Fitting a minibinder to an actinobacterial EIIB domain

One phenylalanine gives this target site its character: a broad aromatic ring with arginines on one side and small, greasy residues on the other. It belongs to the EIIB component of a phosphotransferase system from Actinomycetes, part of the machinery by which bacteria import sugars while phosphorylating them. The chain shown may be a single domain of the protein.

Target sequence: MSAKAESLIAAIGGRSNIGNVEACITRLRIEVSDPTKVDEEALREAGAFGVVLQGPVVQVVVGPEADALSAAMSKLLA
Starting binder, 82 residues: SPISVDKAALLILMMAMQPEPELSDEIIMDIIKDMLKRIDDPDAKEKIRKLIEKLKEELKKNPDSELIKKMIEVLEEYLKNN

Modelled complex:
């Protein structure tokens, strides 16, 4: 869980690029400062089933572990 | 990067039962098509046949669901081409 959370943070451009992380059903909704730093291929390699860029928001489909991943990411970002 | 067919099938079924808010049907179907391209599992066809059976059961609960109909169509096309 923690290693996957670390990989997701790195793929999104690191702690400095992430403003907020929320989970909904099977996806992570992540607010980013600079969308151009988001590495979609790295997200897929980190286990994302899908990635959707919507301006300052990145939607990352991770499956049923979304709540647990969101919590792990928030802990690492604190 | 390859994906687990078991996890992809579970995800597809979860989306059929409770579609993601903020994701259009078009986006959901694009995600599914991309996942199918990333499958590298010798049992993929059998697992996808079982997924189609489960989706048909979900369609009975929601017979007007265009999303579930599209999911079944894409998965059946996968079976024909692989």

The phenylalanine is Phe49 of the target. In the starting model, the binder's helix 1 and helix 2 lie against it through Lys7, Leu11 and Met35, with Ile3 alongside. The loop between those helices carries Glu20 and Glu22, which face the target's Arg27 and Arg29. Every structure and every shift in binding described here was computed, not measured, so whether any of these designs really binds is unknown. Each mutant carries one or more swaps and is compared with the incumbent, the best design so far.

1. Q: The mutant makes one swap, Glu20 to Ala, in the loop after helix 1. Glu20 packs against the target's Ile25 and Arg27, its side chain hydrogen-bonds to Thr26 and to that residue's backbone, and it forms a salt bridge with Arg27. What follows?
A: The swap is predicted to destabilize the complex by a large margin, and the starting design remains the incumbent. Ala20 keeps only a slight contact with Arg27. The likely reason is that alanine has neither the charge nor the hydrogen-bonding groups of glutamate.

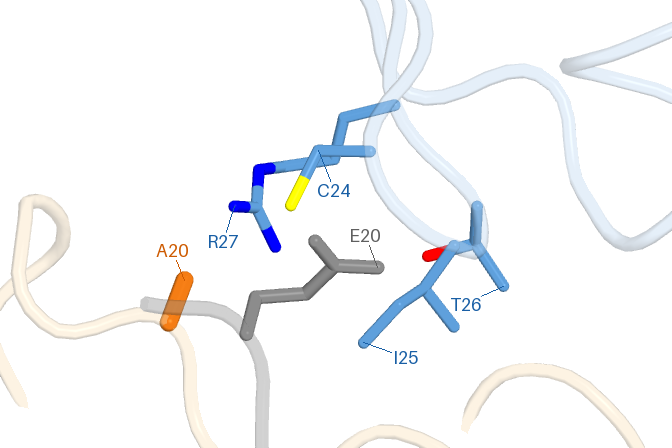
Glu20 to Ala, with the old side chain in gray, the new one in orange and the target's Cys24, Ile25, Thr26 and Arg27 in blue. Dashes in these pictures mark polar contacts in a single prediction; a bond that most other predictions lack is treated as absent in the text.

2. Q: Two swaps come together: Leu11 to Asn in helix 1 and Leu79 to Ile in helix 4. Leu11 packs on the target's Thr26, Phe49 and Val61, while Leu79 has no lasting contact with the target. Does the pair help?
A: Computed binding goes down, a plain loss, and the incumbent stays. Asn11 only grazes Thr26, Phe49, Val61 and Gly63; Ile79 still touches nothing, and the binder's Glu20 no longer packs on Ile25. Suspicion falls on Asn11, a polar side chain in greasy surroundings, though the pair was not separated.

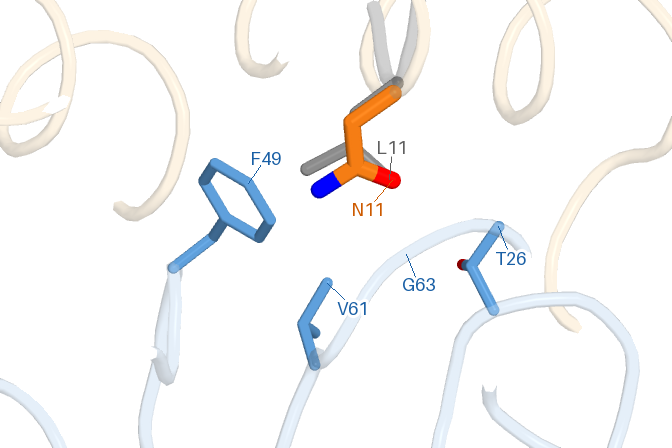
Leu11 to Asn, beside the target's Thr26, Phe49, Val61 and Gly63.

3. Q: Now Pro21 becomes Lys and Arg38 becomes Ile. Pro21, in the loop, packs on the target's Cys24 and makes a backbone hydrogen bond to Arg27. Arg38, in helix 2, sits near the like-charged Arg44, and its side chain hydrogen-bonds to the backbone of Ala48. What is the combined effect?
A: The mutant is expected to hurt binding badly, so the incumbent is kept. Neither new residue holds a steady contact. Glu20 also loses Ile25 and the Thr26 backbone, and Asp34 loses its salt bridge with Arg44. Isoleucine cannot replace arginine's hydrogen bond, which may be part of the cost; the share due to Lys21 is unknown.

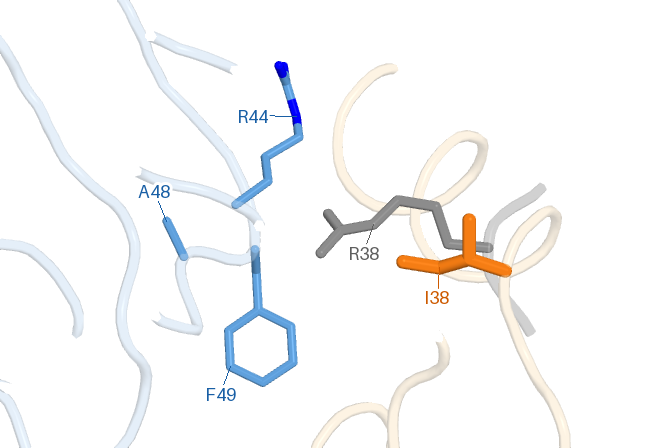
Arg38 to Ile, beside the target's Arg44, Ala48 and Phe49.

4. Q: Two conservative swaps are paired: Ile3 to Val in the first loop and Leu11 to Ile in helix 1. Ile3 packs on the target's Phe49; Leu11 packs on Thr26, Phe49 and Val61. Can such small changes in shape matter?
A: This mutant is predicted to stabilize the complex, a plain gain, and becomes the incumbent with both swaps. Val3 stays on Phe49. Ile11 keeps Phe49 and Val61, gives up Thr26 and gains Gly63, while Glu22 loses its salt bridge with Arg27. These contacts do not explain the gain, and neither swap can claim it alone.

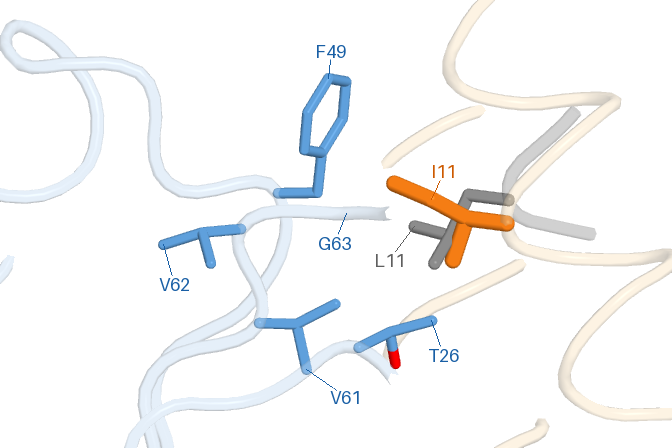
Leu11 to Ile, with the target's Thr26, Phe49, Val61, Val62 and Gly63.

5. Q: Four swaps arrive at once: Lys7 to Ile, Ile11 to Leu, Ile31 to Asn and Arg38 to Trp. Lys7 packs on Phe49 near the like-charged Lys4; Ile11 packs on Phe49, Val61 and Gly63; Ile31 packs on Gly50. Arg38 lies along Arg44 and hydrogen-bonds through its side chain to the backbone of Ala48. How does the set fare?
A: Computed binding goes down sharply, and the incumbent is unchanged. The model is too uncertain for any new contact to be read. Placing polar Asn31 at a greasy position may contribute, but the blame cannot be divided among the four.

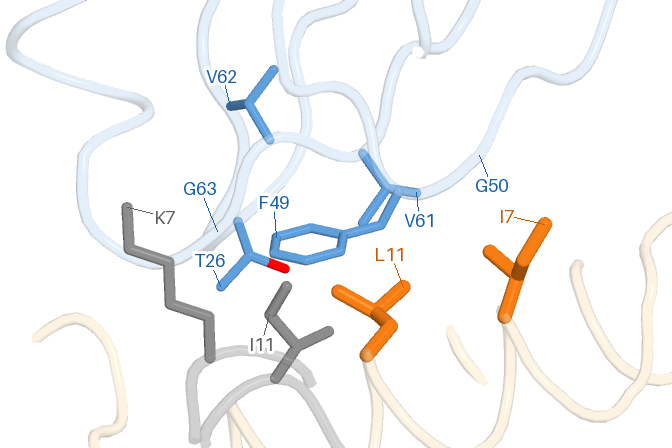
Ile11 to Leu and Lys7 to Ile, with the target's Thr26, Phe49, Gly50, Val61, Val62 and Gly63.

6. Q: The swaps are Lys7 to Ile, Glu22 to Asp, Met35 to Gln and Arg38 to Asn. Lys7 and Met35 pack on Phe49. Glu22 forms a salt bridge with Arg29, a hydrogen bond to Gln59 and a backbone hydrogen bond to Gln54. Arg38 packs on Arg44 and bonds to the backbone of Ala48. What changes?
A: The set is expected to hurt, plainly though not drastically, and is not carried forward. Ile7 and Asn38 lose steady contact. Gln35 stays on Phe49 and adds a hydrogen bond to its backbone. Asp22 keeps Gln54 but pairs with Arg27 in place of Arg29 and drops Gln59, perhaps because its side chain is shorter. Ser1 also loses its contacts with Arg44 and Glu45. No single swap is isolated.

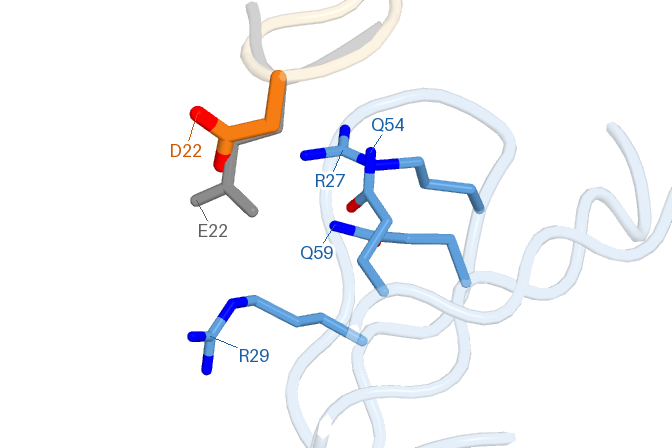
Glu22 to Asp, beside the target's Arg27, Arg29, Gln54 and Gln59.

7. Q: In helix 2, Ile31 becomes Pro and Arg38 becomes Ile. Ile31 packs on the target's Gly50; Arg38 packs on Arg44 and holds the Ala48 backbone. Is the helix a good place for these two?
A: Together they are predicted to destabilize the complex severely, leaving the incumbent in place. Pro31 does touch Phe49 and Gly50, but Ile38 has no lasting contact, Ser1 loses Arg44 and Glu45, and Lys7 leaves Phe49. Proline tends to disrupt helices, a probable factor here, although the Arg38 swap is mixed in.

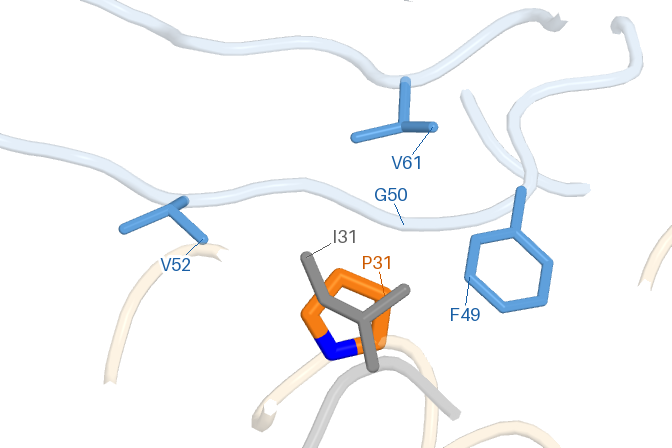
Ile31 to Pro, with the target's Phe49, Gly50, Val52 and Val61.

8. Q: Four swaps are combined: Leu10 to Ile and Met17 to Lys in helix 1, Met29 to Leu in helix 2, and Leu79 to Ile in helix 4. Only Leu10 touches the target, packing on Pro64. Can a set lying mostly away from the interface shift the prediction?
A: It can: computed binding goes up, a plain gain, and all four swaps enter the new incumbent. Ile10 still packs on Pro64 and the other three still touch nothing. The contacts therefore give no reason, and the credit remains shared.

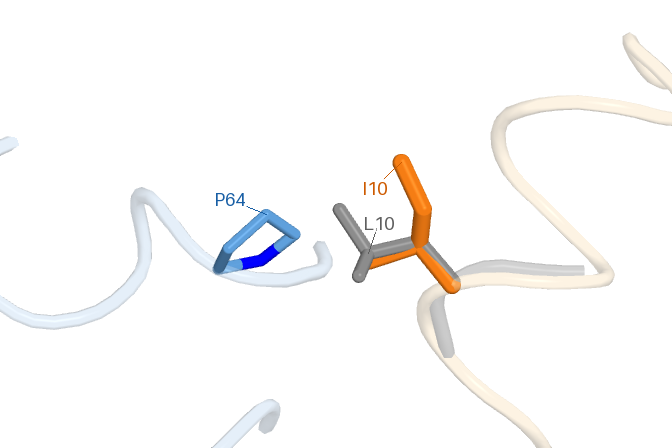
Leu10 to Ile, beside the target's Pro64.

9. Q: Ser1 becomes Leu and Pro21 becomes Glu. The side chain of Ser1 hydrogen-bonds to the backbone of Arg44; Pro21 packs on Cys24 and makes its backbone hydrogen bond to Arg27. What do the two swaps do?
A: A large loss is predicted, and the incumbent holds. Leu1 packs on Glu45 and bonds to it through its own backbone, while Glu21 finds no steady partner. Met14 moves from Pro64 to Ile25, and Glu20 loses Ile25 and the Thr26 backbone. Leucine cannot make serine's side-chain hydrogen bond, which may matter, but the two swaps are not separated.

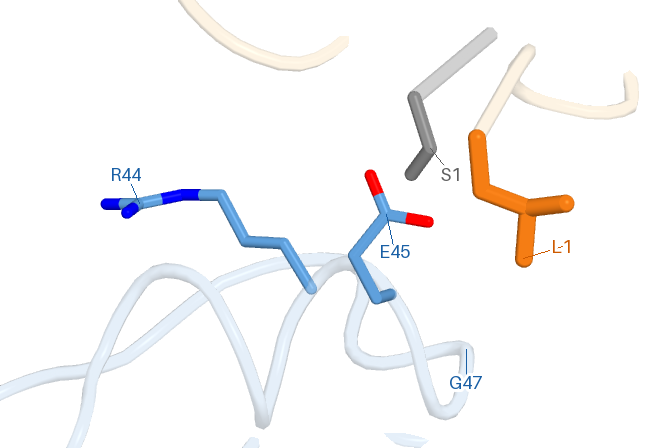
Ser1 to Leu, beside the target's Arg44, Glu45 and Gly47.

10. Q: Glu20 is swapped for Gln, alone. As before, Glu20 packs on Ile25 and Arg27, hydrogen-bonds to Thr26 and its backbone, and pairs with Arg27. Is a neutral side chain of nearly the same size enough?
A: Apparently not, since the swap is expected to hurt, a plain loss, and Glu20 stays in the incumbent. Gln20 keeps one hydrogen bond to Arg27 and loses the rest. Because size hardly changes, the missing negative charge is the likeliest reason.

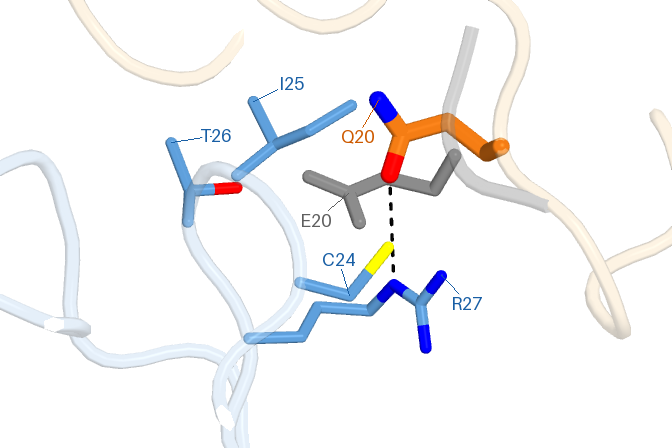
Glu20 to Gln, with the target's Cys24, Ile25, Thr26 and Arg27.

11. Q: Neighbours in helix 1 change together, Ile10 to Ala and Ile11 to Leu. Ile10 packs on Pro64; Ile11 packs on Phe49, Val61 and Gly63. How much does this stretch tolerate?
A: Very little, by this model: computed binding goes down heavily and the incumbent remains. Ala10 loses Pro64, probably because it is too small to reach it. Leu11 regains Thr26 and keeps Phe49 and Val61, but gives up Gly63. Elsewhere Met15 leaves Val61 and Ile31 leaves Val52. The two swaps cannot be told apart.

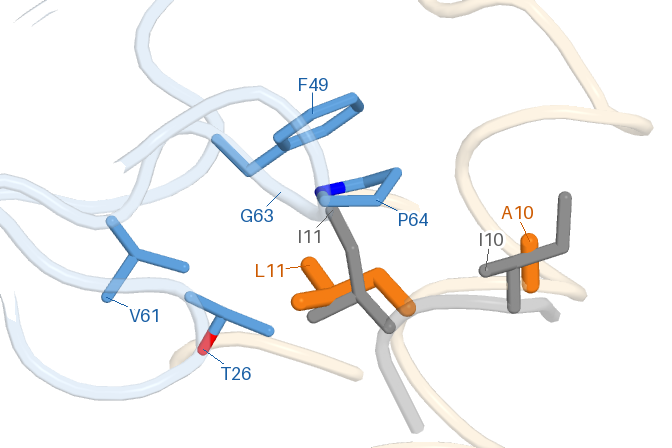
Ile11 to Leu and Ile10 to Ala, with the target's Thr26, Phe49, Val61, Gly63 and Pro64.

12. Q: One swap in helix 2, Met35 to Phe. Met35 packs on the target's Phe49. What does an aromatic ring do there?
A: It is predicted to stabilize the complex, a plain gain that belongs to this swap alone, and Phe35 joins the incumbent. The new side chain packs on Phe49 as the old one did. Pro2 now reaches Glu45 and Val3 reaches Gly47, while Ser1 loses the Arg44 backbone and Ile11 loses Val61. Aromatic side chains often pack well together, which may be why phenylalanine suits this spot.

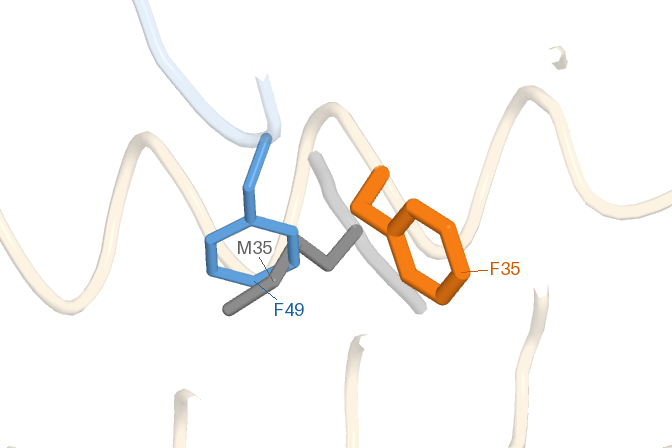
Met35 to Phe, beside the target's Phe49.

13. Q: Val3 goes back to Ile. In the incumbent, Val3 packs on Gly47, Ala48 and Phe49. Does the larger side chain gain anything?
A: Computed binding stays about level, so Val3 is retained. Ile3 holds Phe49 but loses Gly47 and Ala48. The two side chains are similarly greasy and differ by one carbon, which fits so small an effect.

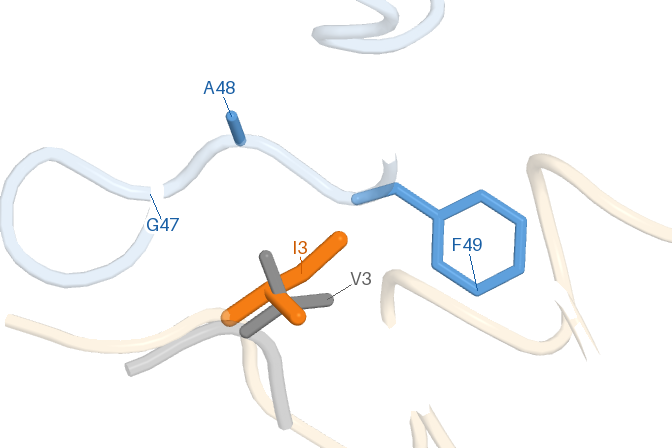
Val3 to Ile, beside the target's Gly47, Ala48 and Phe49.

14. Q: Met14 becomes Ile and Pro21 becomes Glu. Met14, in helix 1, packs on Thr26 and Pro64; Pro21 packs on Cys24 and bonds through its backbone to Arg27. Does losing either contact matter?
A: No clear change is predicted, and the incumbent stands. Ile14 keeps Thr26 but not Pro64, and Glu21 has no steady contact. Glu20 loses Ile25 and the Thr26 backbone, while Leu23 gains Val52. The contacts suggest a loss that the prediction does not show; opposing effects may be cancelling.

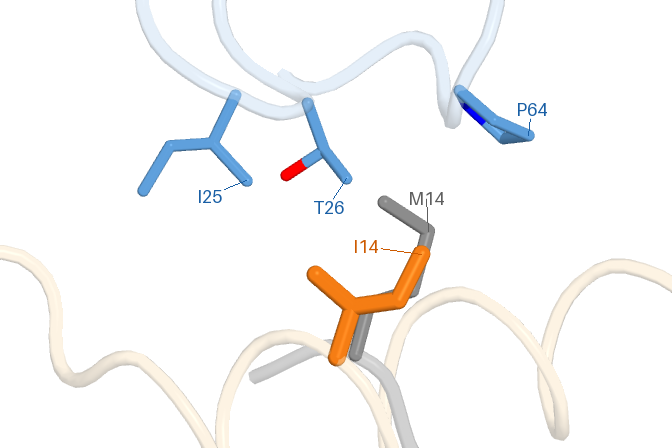
Met14 to Ile, with the target's Ile25, Thr26 and Pro64.

15. Q: Four swaps together: Val3 to Ile, Ala8 to Lys, Met14 to Lys and Glu20 to Met. Val3 packs on Gly47, Ala48 and Phe49, Ala8 on Phe49, and Met14 on Thr26 and Pro64. Glu20 packs on Ile25, bonds to Thr26 and pairs with Arg27. What is the outcome?
A: The mutant is expected to hurt binding greatly, and it is set aside. Its model is too unsure to show where the new side chains go. Val3 to Ile made little difference alone, so the other three are likelier culprits; the two lysines put charge where greasy side chains had packed.

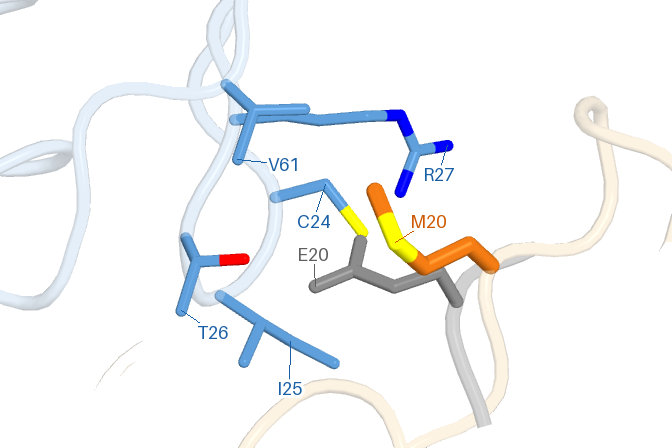
Glu20 to Met, with the target's Cys24, Ile25, Thr26, Arg27 and Val61.

16. Q: Lys7 becomes Arg and Asp34 becomes Ile. Lys7 now forms a salt bridge with the target's Glu65 and bonds through its side chain to the backbone of Val62, despite nearby Lys4. Asp34, in helix 2, pairs with Arg44. Do these charges count?
A: Binding is predicted to be about the same, and the incumbent keeps both old residues. Arg7 repeats every contact of Lys7, as its matching positive charge would allow. Ile34 only brushes Arg44, so that salt bridge may contribute little, unless a gain at position 7 hides its loss.

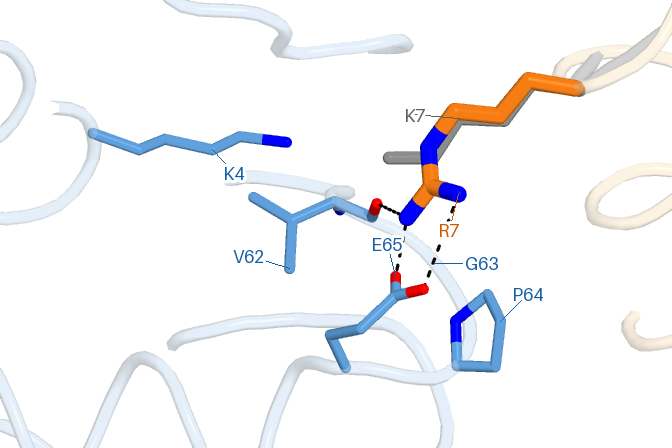
Lys7 to Arg, beside the target's Lys4, Val62, Gly63, Pro64 and Glu65.

17. Q: Met14 becomes Leu and Arg38 becomes Tyr. Met14 packs on Thr26 and Pro64. Arg38 now forms a salt bridge with Glu41 while packing on Arg44. Can tyrosine stand in for arginine?
A: The pair is predicted to destabilize the complex, a plain loss, and the incumbent is untouched. Leu14 keeps both of its contacts, whereas Tyr38 scarcely meets Arg44 and has no charge to pair with Glu41. That makes position 38 the likelier source. Pro21 also loses its backbone bond to Arg27, so some doubt remains.

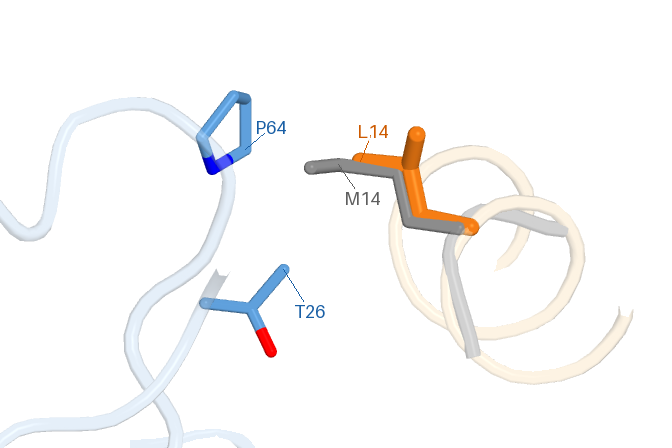
Met14 to Leu, beside the target's Thr26 and Pro64.

18. Q: Gln18 becomes Asn and Glu20 becomes Asp, both in the loop. Gln18 packs on Ile25; Glu20 packs there too, bonds to Thr26 and pairs with Arg27. Will shorter versions of the same chemistry do?
A: Computed binding is essentially unchanged, and the incumbent stays. Asn18 remains on Ile25. Asp20 keeps the salt bridge with Arg27 but loses Thr26 and Ile25, and Pro21 loses Cys24 and Arg27. The retained negative charge probably explains why so little is lost.

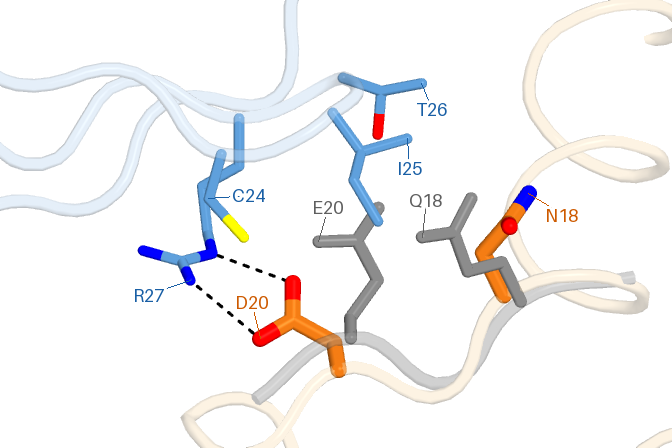
Glu20 to Asp and Gln18 to Asn, with the target's Cys24, Ile25, Thr26 and Arg27.

The overall best is therefore the design that took in Phe35. It differs from the start by Ile3 to Val, Leu10 to Ile, Leu11 to Ile, Met17 to Lys, Met29 to Leu, Met35 to Phe and Leu79 to Ile, and its predicted binding is far better.

Final binder: SPVSVDKAAIIILMMAKQPEPELSDEIILDIIKDFLKRIDDPDAKEKIRKLIEKLKEELKKNPDSELIKKMIEVLEEYIKNN

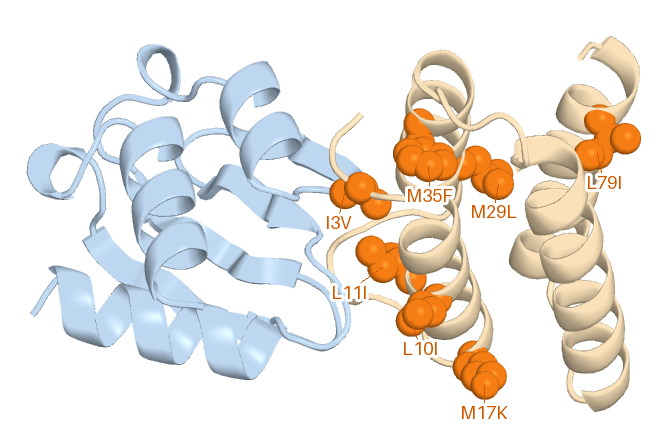
The whole final complex, with the target in pale blue, the binder in pale orange and the side chains that differ from the start as orange spheres.

What does this target want from a binder? The predictions most clearly favor an acid at binder position 20, facing the target's Arg27. Alanine and glutamine each lose when tried alone, while aspartate holds level alongside a second swap. Around Phe49 they favor greasy side chains: phenylalanine at 35, a gain seen in isolation, with valine or isoleucine about equal at 3. Isoleucine at 10, 11 and 31 belongs to the best design, but the evidence is less direct, because alanine at 10, asparagine at 11, and asparagine or proline at 31 all failed in company.

Arginine at 38, near the target's Glu41 and Arg44, looks worth keeping: isoleucine, tryptophan, asparagine and tyrosine all sat in losing mutants, though never alone. At 7 a positive charge near Glu65 seems suitable, since arginine held level while isoleucine appeared only in losing sets. Position 34 looks more forgiving, and proline at 21 is unsettled, its swap to glutamate having gone along with both a large loss and no change. The predictions advise against removing the acid at 20, putting polar or charged side chains into the greasy contacts, or placing proline within helix 2.